Nanobody designs against a putative 3-methyladenine DNA glycosylase

Target, a bacterial putative 3-methyladenine DNA glycosylase: MPVSFFSQDAVAVGRGLLGTVLVTSFGGYHTAGRIVEVEAYLGVSDPASHAYGFRYNRQNESIYGPPGSWYVYRSYGVHWCANLVTGPPGEGAAVLIRSLEPIEGLEVMRRRRGRVGDLLLCSGPGRLCQAMGITRSLDRSGMRDSPAVVKRGAPVARREVAVTRRIGITRAADAPLRFALRKSVHLSRPLREGKCNGRTGRKTGPPVCPSRDPRGGYSRPVSPSRELPIL

Starting nanobody, numbered sequentially along the chain: QVQLQESGGGLVQPGGSLRLSCAASGSNVIIGRMGWYRQAPGKQREQVATIGSGGSTYYADSVKGRFTISRDNAKNTVYLQMNSLKPEDTAVYYCNAFYWVSPNKFENSWGQGTQVTVSS

Structure prediction before any mutation:
Amino acid sequence: MPVSFFSQDAVAVGRGLLGTVLVTSFGGYHTAGRIVEVEAYLGVSDPASHAYGFRYNRQNESIYGPPGSWYVYRSYGVHWCANLVTGPPGEGAAVLIRSLEPIEGLEVMRRRRGRVGDLLLCSGPGRLCQAMGITRSLDRSGMRDSPAVVKRGAPVARREVAVTRRIGITRAADAPLRFALRKSVHLSRPLREGKCNGRTGRKTGPPVCPSRDPRGGYSRPVSPSRELPIL
Amino acid sequence: QVQLQESGGGLVQPGGSLRLSCAASGSNVIIGRMGWYRQAPGKQREQVATIGSGGSTYYADSVKGRFTISRDNAKNTVYLQMNSLKPEDTAVYYCNAFYWVSPNKFENSWGQGTQVTVSS
Repeated sequence: MPVSFFSQDAVAVGRGLLGTVLVTSFGGYHTAGRIVEVEAYLGVSDPASHAYGFRYNRQNESIYGPPGSWYVYRSYGVHWCANLVTGPPGEGAAVLIRSLEPIEGLEVMRRRRGRVGDLLLCSGPGRLCQAMGITRSLDRSGMRDSPAVVKRGAPVARREVAVTRRIGITRAADAPLRFALRKSVHLSRPLREGKCNGRTGRKTGPPVCPSRDPRGGYSRPVSPSRELPIL
Repeated sequence: QVQLQESGGGLVQPGGSLRLSCAASGSNVIIGRMGWYRQAPGKQREQVATIGSGGSTYYADSVKGRFTISRDNAKNTVYLQMNSLKPEDTAVYYCNAFYWVSPNKFENSWGQGTQVTVSS
């Protein structure tokens, strides 16, 4: 994907990332996944963004980088979260990759993730980073000569895209900035219609999914925003 | 390295106005965000106002409605219009710029500071 694609606003980039293919080559191992779920963070004006109010520290400085660069941070010391920087340099807008459909290198992903089912390989921001080998070493990297690149995928029609609230945040919680492929079984969190993320027997009927604790989302830090996937 | 040249500080009476300027110089850099921080004696440096290369702005609550930040991207210059100045605005004001030296090298620079004093 060219730099001009990432120079768009975070909503345009977020929508355009759906159906694209994330390819990584960490440790000489090839892994690929289709992006099926993202969240847009609008930067300085977005209370859920790490860049809210132009906040700065050593851990978040990469969010202010050029479009198409990676911002990778550790969520509460547990999971890596991978973001692509969007818009003009220094605006702090970014797109979080929340889940992938595994395509290639599934045996490598299974080894990295341990003994989990294939639907749990990439169905969350921490899960996909572990499966794809994404860690701090990707932070600040661009798309050129990178161990992680985004390639074009099959076209995605607008009707295939669901738009919902972002997951696991307490500030600006109503903003419709989560974009997902409706039919994917690899989502980190079910869509509003009660669908569960890829688990057998949860495609229809009342929503009986393991949900994030509503009180947990209420008490999350204002910034930096952090998300723990449902295990 | 980006060098920052500040101007426009001084002594002013309460209710008065000042306009700070900061010109960034340096070749072969992409300047992202620019802004103003201030530090009063015995206090921590605090963000006053910041502006992105795309024009997004942020103001500290203590200066909202009184201060206006702007920039001229062609001149790599940032301005702070300070109106309705109060004694609590007395501080050294520092210009700050964040920039890229190369695709993988993120840097920031600070000016030397310019004194703003608000007293009768």

All structures, and every gain, loss or neutral effect, were computational estimates rather than measurements.

1. Editing the binder from R to E at position 33 and G to H at position 55 seemed to hurt predicted binding badly. In CDR1, R33 had lain against target F54 and Y64, hydrogen-bonding to both, while the G55 backbone in CDR2 had bonded to target E91. The design could not be placed reliably, and neither edit could be singled out.

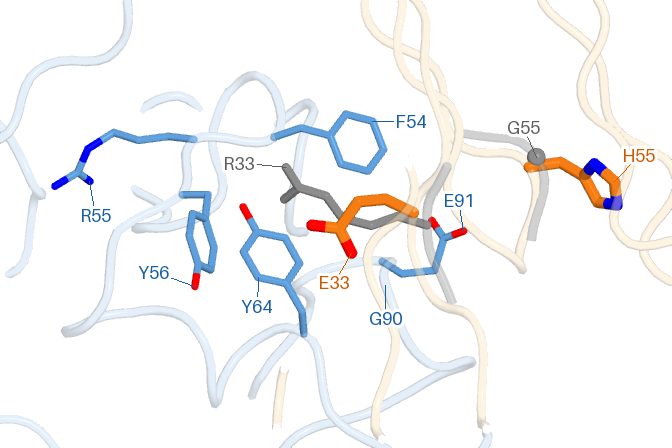
R to E at position 33 and G to H at position 55 near target F54, Y64 and E91, with old side chains gray, new ones orange and target residues blue. Each close-up shows one of several predicted models, with close polar atoms joined by dashes; the discussion ignores those that don't recur across predictions.

2. Y to N at position 58 and W to T at position 100 — predicted call: far worse. Binder Y58 (CDR2) had covered target G53 and F54, and W100 (CDR3) had rested on target G65 and P66. No dependable pose emerged, perhaps because small polar side chains could not replace broad rings against these loops.

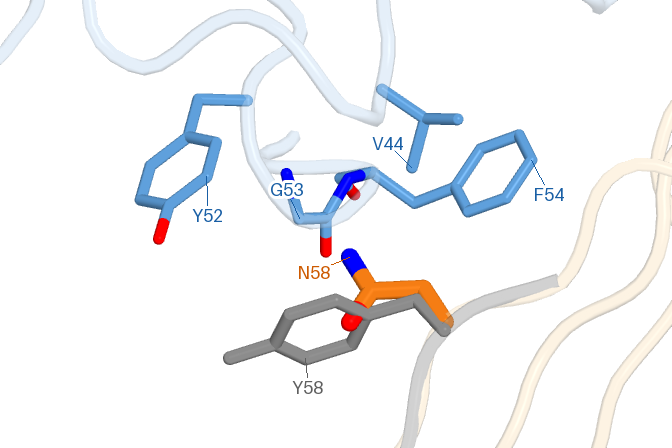
Y to N at position 58, laid onto the parent's pose near target G53 and F54.

3. In the model, W to R at position 100 and V to A at position 101 rendered the binder far less sticky toward the target. V101 had made no consistent contact, and the new binding geometry was uncertain. Removing the W100 ring from target G65 and P66 was the likelier cause, though this was not isolated.

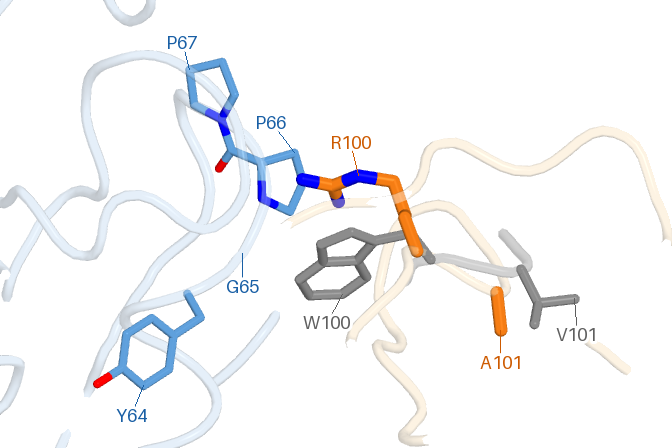
W to R at position 100 and V to A at position 101, laid onto the parent's pose near target G65 and P66.

4. Evaluated N to H at position 104. This design was predicted to bind about as strongly as the parent. In CDR3, N104 had grazed target R140, S141 and G142, whereas histidine settled against S141. That contact apparently added little, and the starting design remained the parent.

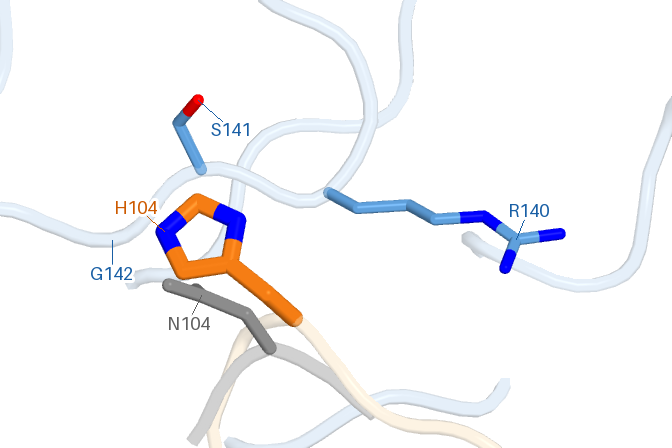
N to H at position 104 beside target R140, S141 and G142.

5. The edit of N to K at position 108 seemed to help predicted binding. This CDR3 asparagine had only brushed target Y56. Lysine lay against the tyrosine and hydrogen-bonded to it, probably thanks to its longer reach. Binder F98 also gained contact with target Y64. This design became the parent.

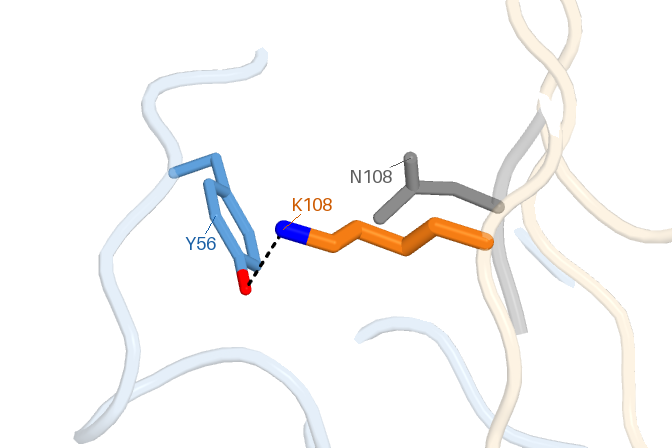
N to K at position 108 beside target Y56.

6. R to I at position 33 and T to S at position 57 — predicted call: better. I33 gave up arginine's hydrogen bond to the target F54 backbone, but still met F54 and Y64 and added G90. A compact hydrophobic group plausibly suited that aromatic patch. S57 (CDR2) stayed peripheral, skimming target F54, although its share of the gain was unknown. Binder I30, S56 and W100 lost contact with target P89, F54 and Y64, respectively. Both edits were carried forward.

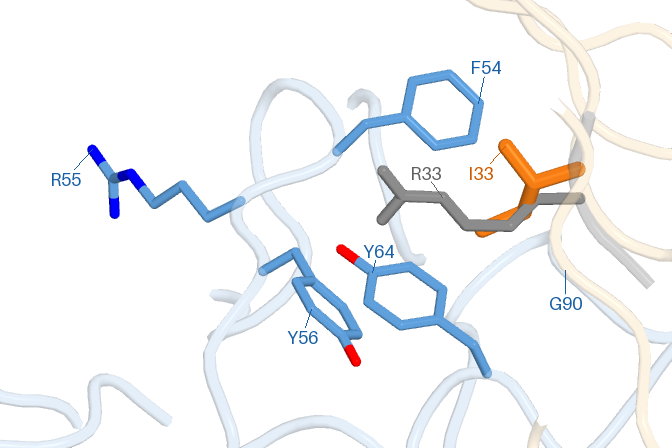
R to I at position 33 among target F54, Y64 and G90.

7. As modelled, T to I at position 50 and N to H at position 104 made the binder stickier toward the target. I50 (CDR2) kept target F54 and reached P229, both natural partners for a nonpolar side chain. H104 leaned on target R140, previously just grazed, and hydrogen-bonded to the D139 backbone. Binder I30 regained target P89. Histidine alone had been neutral in design 4, which pointed toward I50, but its contacts differed here, so either edit may have contributed. Both entered the parent.

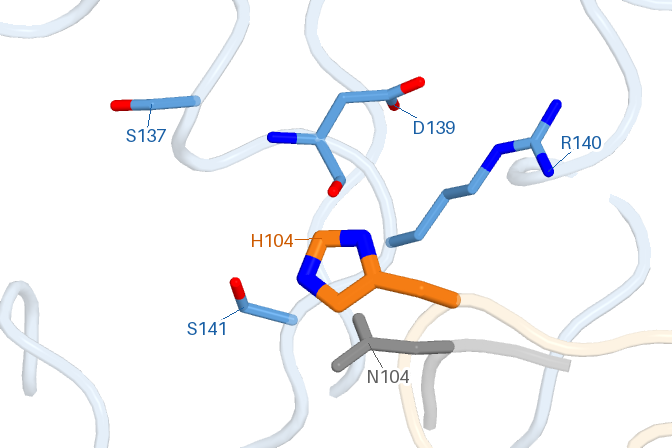
N to H at position 104 beside target D139 and R140.

8. Evaluated I to T at position 30 and S to D at position 56. Computed binding was far weaker than the parent's. I30 (CDR1) had rested on target P89, and S56 (CDR2) had hydrogen-bonded to target E91 through backbone and side chain. Aspartate may have repelled that glutamate, and threonine offered the proline less nonpolar surface, but there was no trustworthy pose to check.

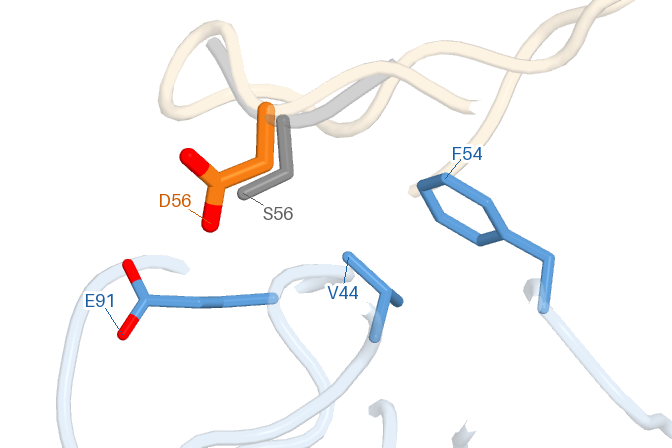
S to D at position 56 near target V44, F54 and E91.

9. The edit of I to Y at position 50 appeared to hurt predicted binding. Tyrosine retained target F54 but lost P229, which threonine had also failed to reach. This suggested that a branched, nonpolar shape mattered more here than bulk. The parent kept I50.

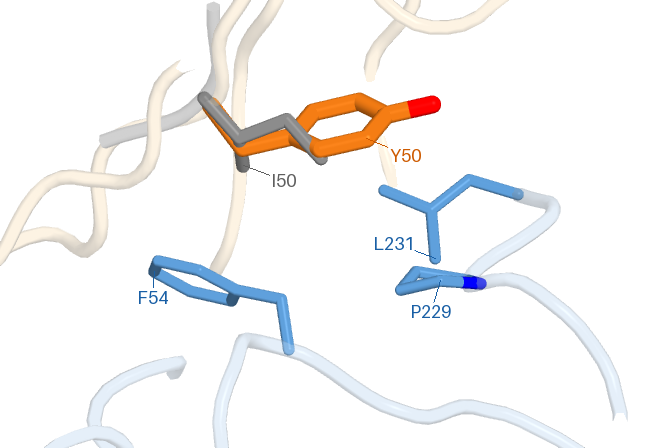
I to Y at position 50 near target F54, P229 and L231.

10. I to T at position 50 and G to V at position 55 — predicted call: far worse. T50 touched target F54 but not P229, and binder F106 lost target S62. V55 preserved the backbone hydrogen bond to target E91, so its contacts showed no penalty. Valine might have strained a turn suited to glycine, but the two effects were not separated.

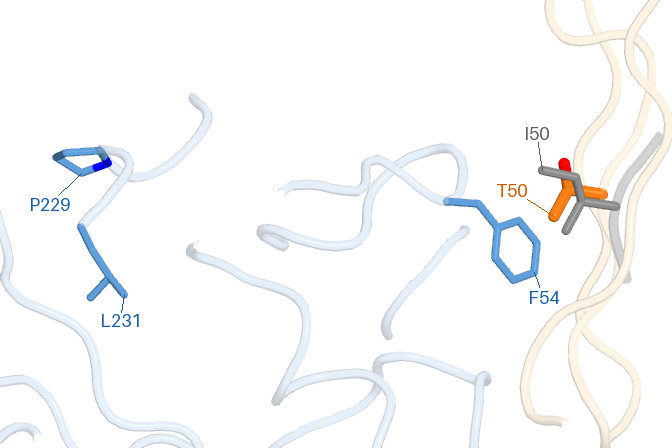
I to T at position 50 near target F54, P229 and L231.

11. In the prediction, S to Y at position 57 left the binder about as sticky as the parent. Like serine, tyrosine only skimmed target F54, so the ring apparently found little to do. Binder S56 gained contact with target V44 without evident benefit. The edit was not kept.

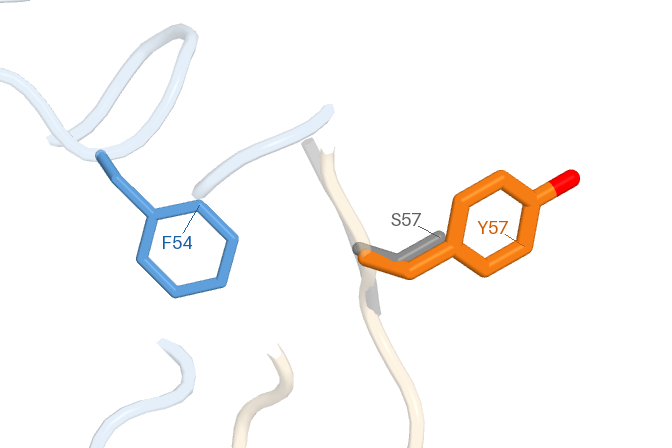
S to Y at position 57 near target F54.

12. Evaluated I to D at position 30 and S to G at position 53. This design was expected to bind more weakly than the parent. D30 kept only a glancing contact with target P89. Binder G53 (CDR2) retained its backbone bonds to target P89 and E91, but lacked the serine hydroxyl that had also bonded to the P89 backbone. Both edits thus loosened the hold on that proline, a plausible cause, while binder F106 lost target S62 and G65.

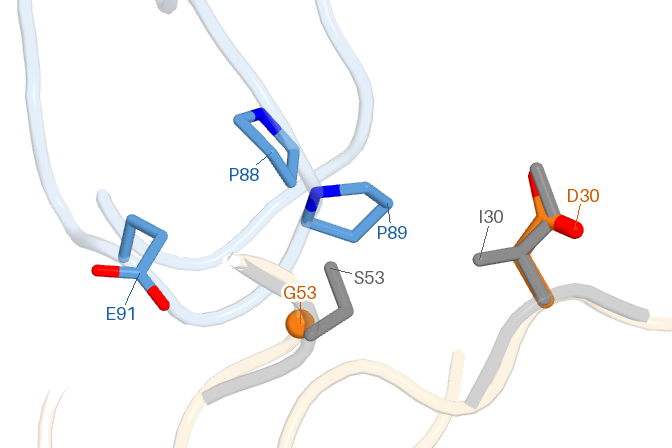
I to D at position 30 and S to G at position 53 near target P88, P89 and E91.

13. The edits of G to M at position 54 and Y to M at position 58 seemed to hurt modelled binding severely. The G54 backbone had bonded to target E91, and Y58 had covered target G53 and F54. No convincing complex formed. Methionine might have crowded the CDR2 turn, substituted poorly for the flat ring, or both.

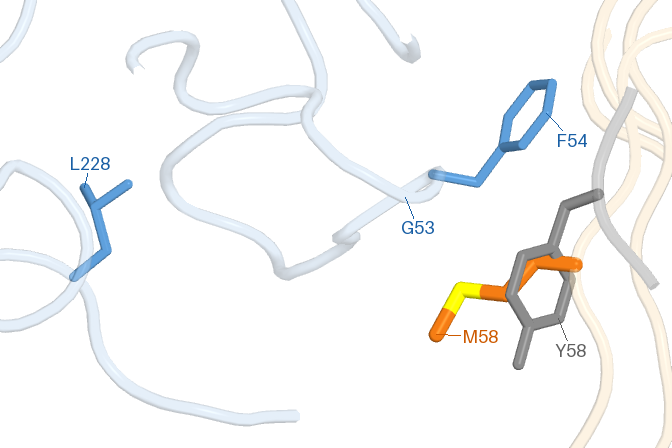
Y to M at position 58 near target G53, F54 and L228.

14. S to T at position 53 and G to P at position 54 — predicted call: far worse. The parent's residues had hydrogen-bonded to target P89 and E91, but their replacements could not be located with confidence. Proline has no backbone NH to donate and restricts a turn, so it may have disrupted the E91 site. Threonine's extra methyl could also have interfered.

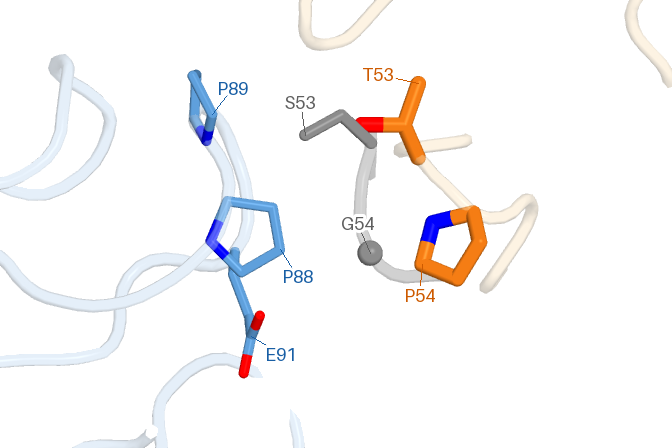
S to T at position 53 and G to P at position 54 near target P89 and E91.

15. By computation, G to S at position 32 and S to R at position 53 rendered the binder much less sticky. In CDR1, G32 had brushed target P89 and G90. Both new side chains pressed against P89, but position 53 lost its hydrogen bonds to P89 and E91. Binder I30 also lost P89, F106 traded target S62 and G65 for Y56, and W100 gained target S62. The new contacts apparently could not compensate, and the parent stood.

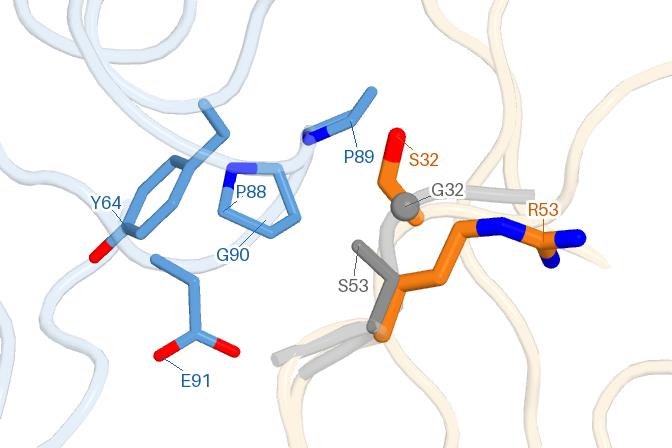
G to S at position 32 and S to R at position 53 near target P89, G90 and E91.

The best overall was design 7: QVQLQESGGGLVQPGGSLRLSCAASGSNVIIGIMGWYRQAPGKQREQVAIIGSGGSSYYADSVKGRFTISRDNAKNTVYLQMNSLKPEDTAVYYCNAFYWVSPHKFEKSWGQGTQVTVSS

It carried R to I at position 33, T to I at position 50, T to S at position 57, N to H at position 104 and N to K at position 108. Its predicted binding was far better than the starting nanobody's, and its interface was modelled with confidence.

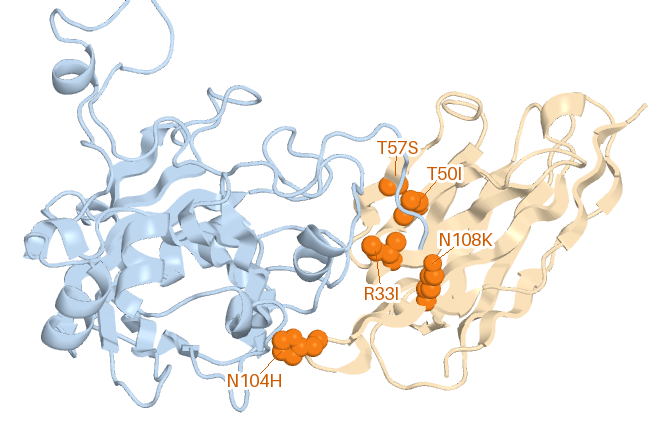
The final complex, with the target pale blue, the binder pale orange and side chains that differ from the start as orange spheres.

Against this target, the predictions favored branched hydrophobic residues around target F54, with binder I33 also reaching target Y64 and I50 reaching P229. They favored a small CDR2 turn, S53–G54–G55–S56, hydrogen-bonded to target P89 and E91, with nonpolar binder I30 against the proline. Aromatic Y58 and W100 on the binder appeared worth keeping, though evidence for these rings, I30 and the turn came from paired edits. Lysine was favored at position 108, where it first met target Y56 and finally lay against L231, as did binder F98. Binder Y37 and Q47 bonded to the target's C-terminal backbone and F106 met its E61–S62 helix, but these were never edited. Position 57 was tolerant, and the benefit of H104 remained uncertain. The predictions argued against tyrosine at 50 and, less directly, against acidic residues at 30, 33 or 56 and bulk or proline at 53 through 55.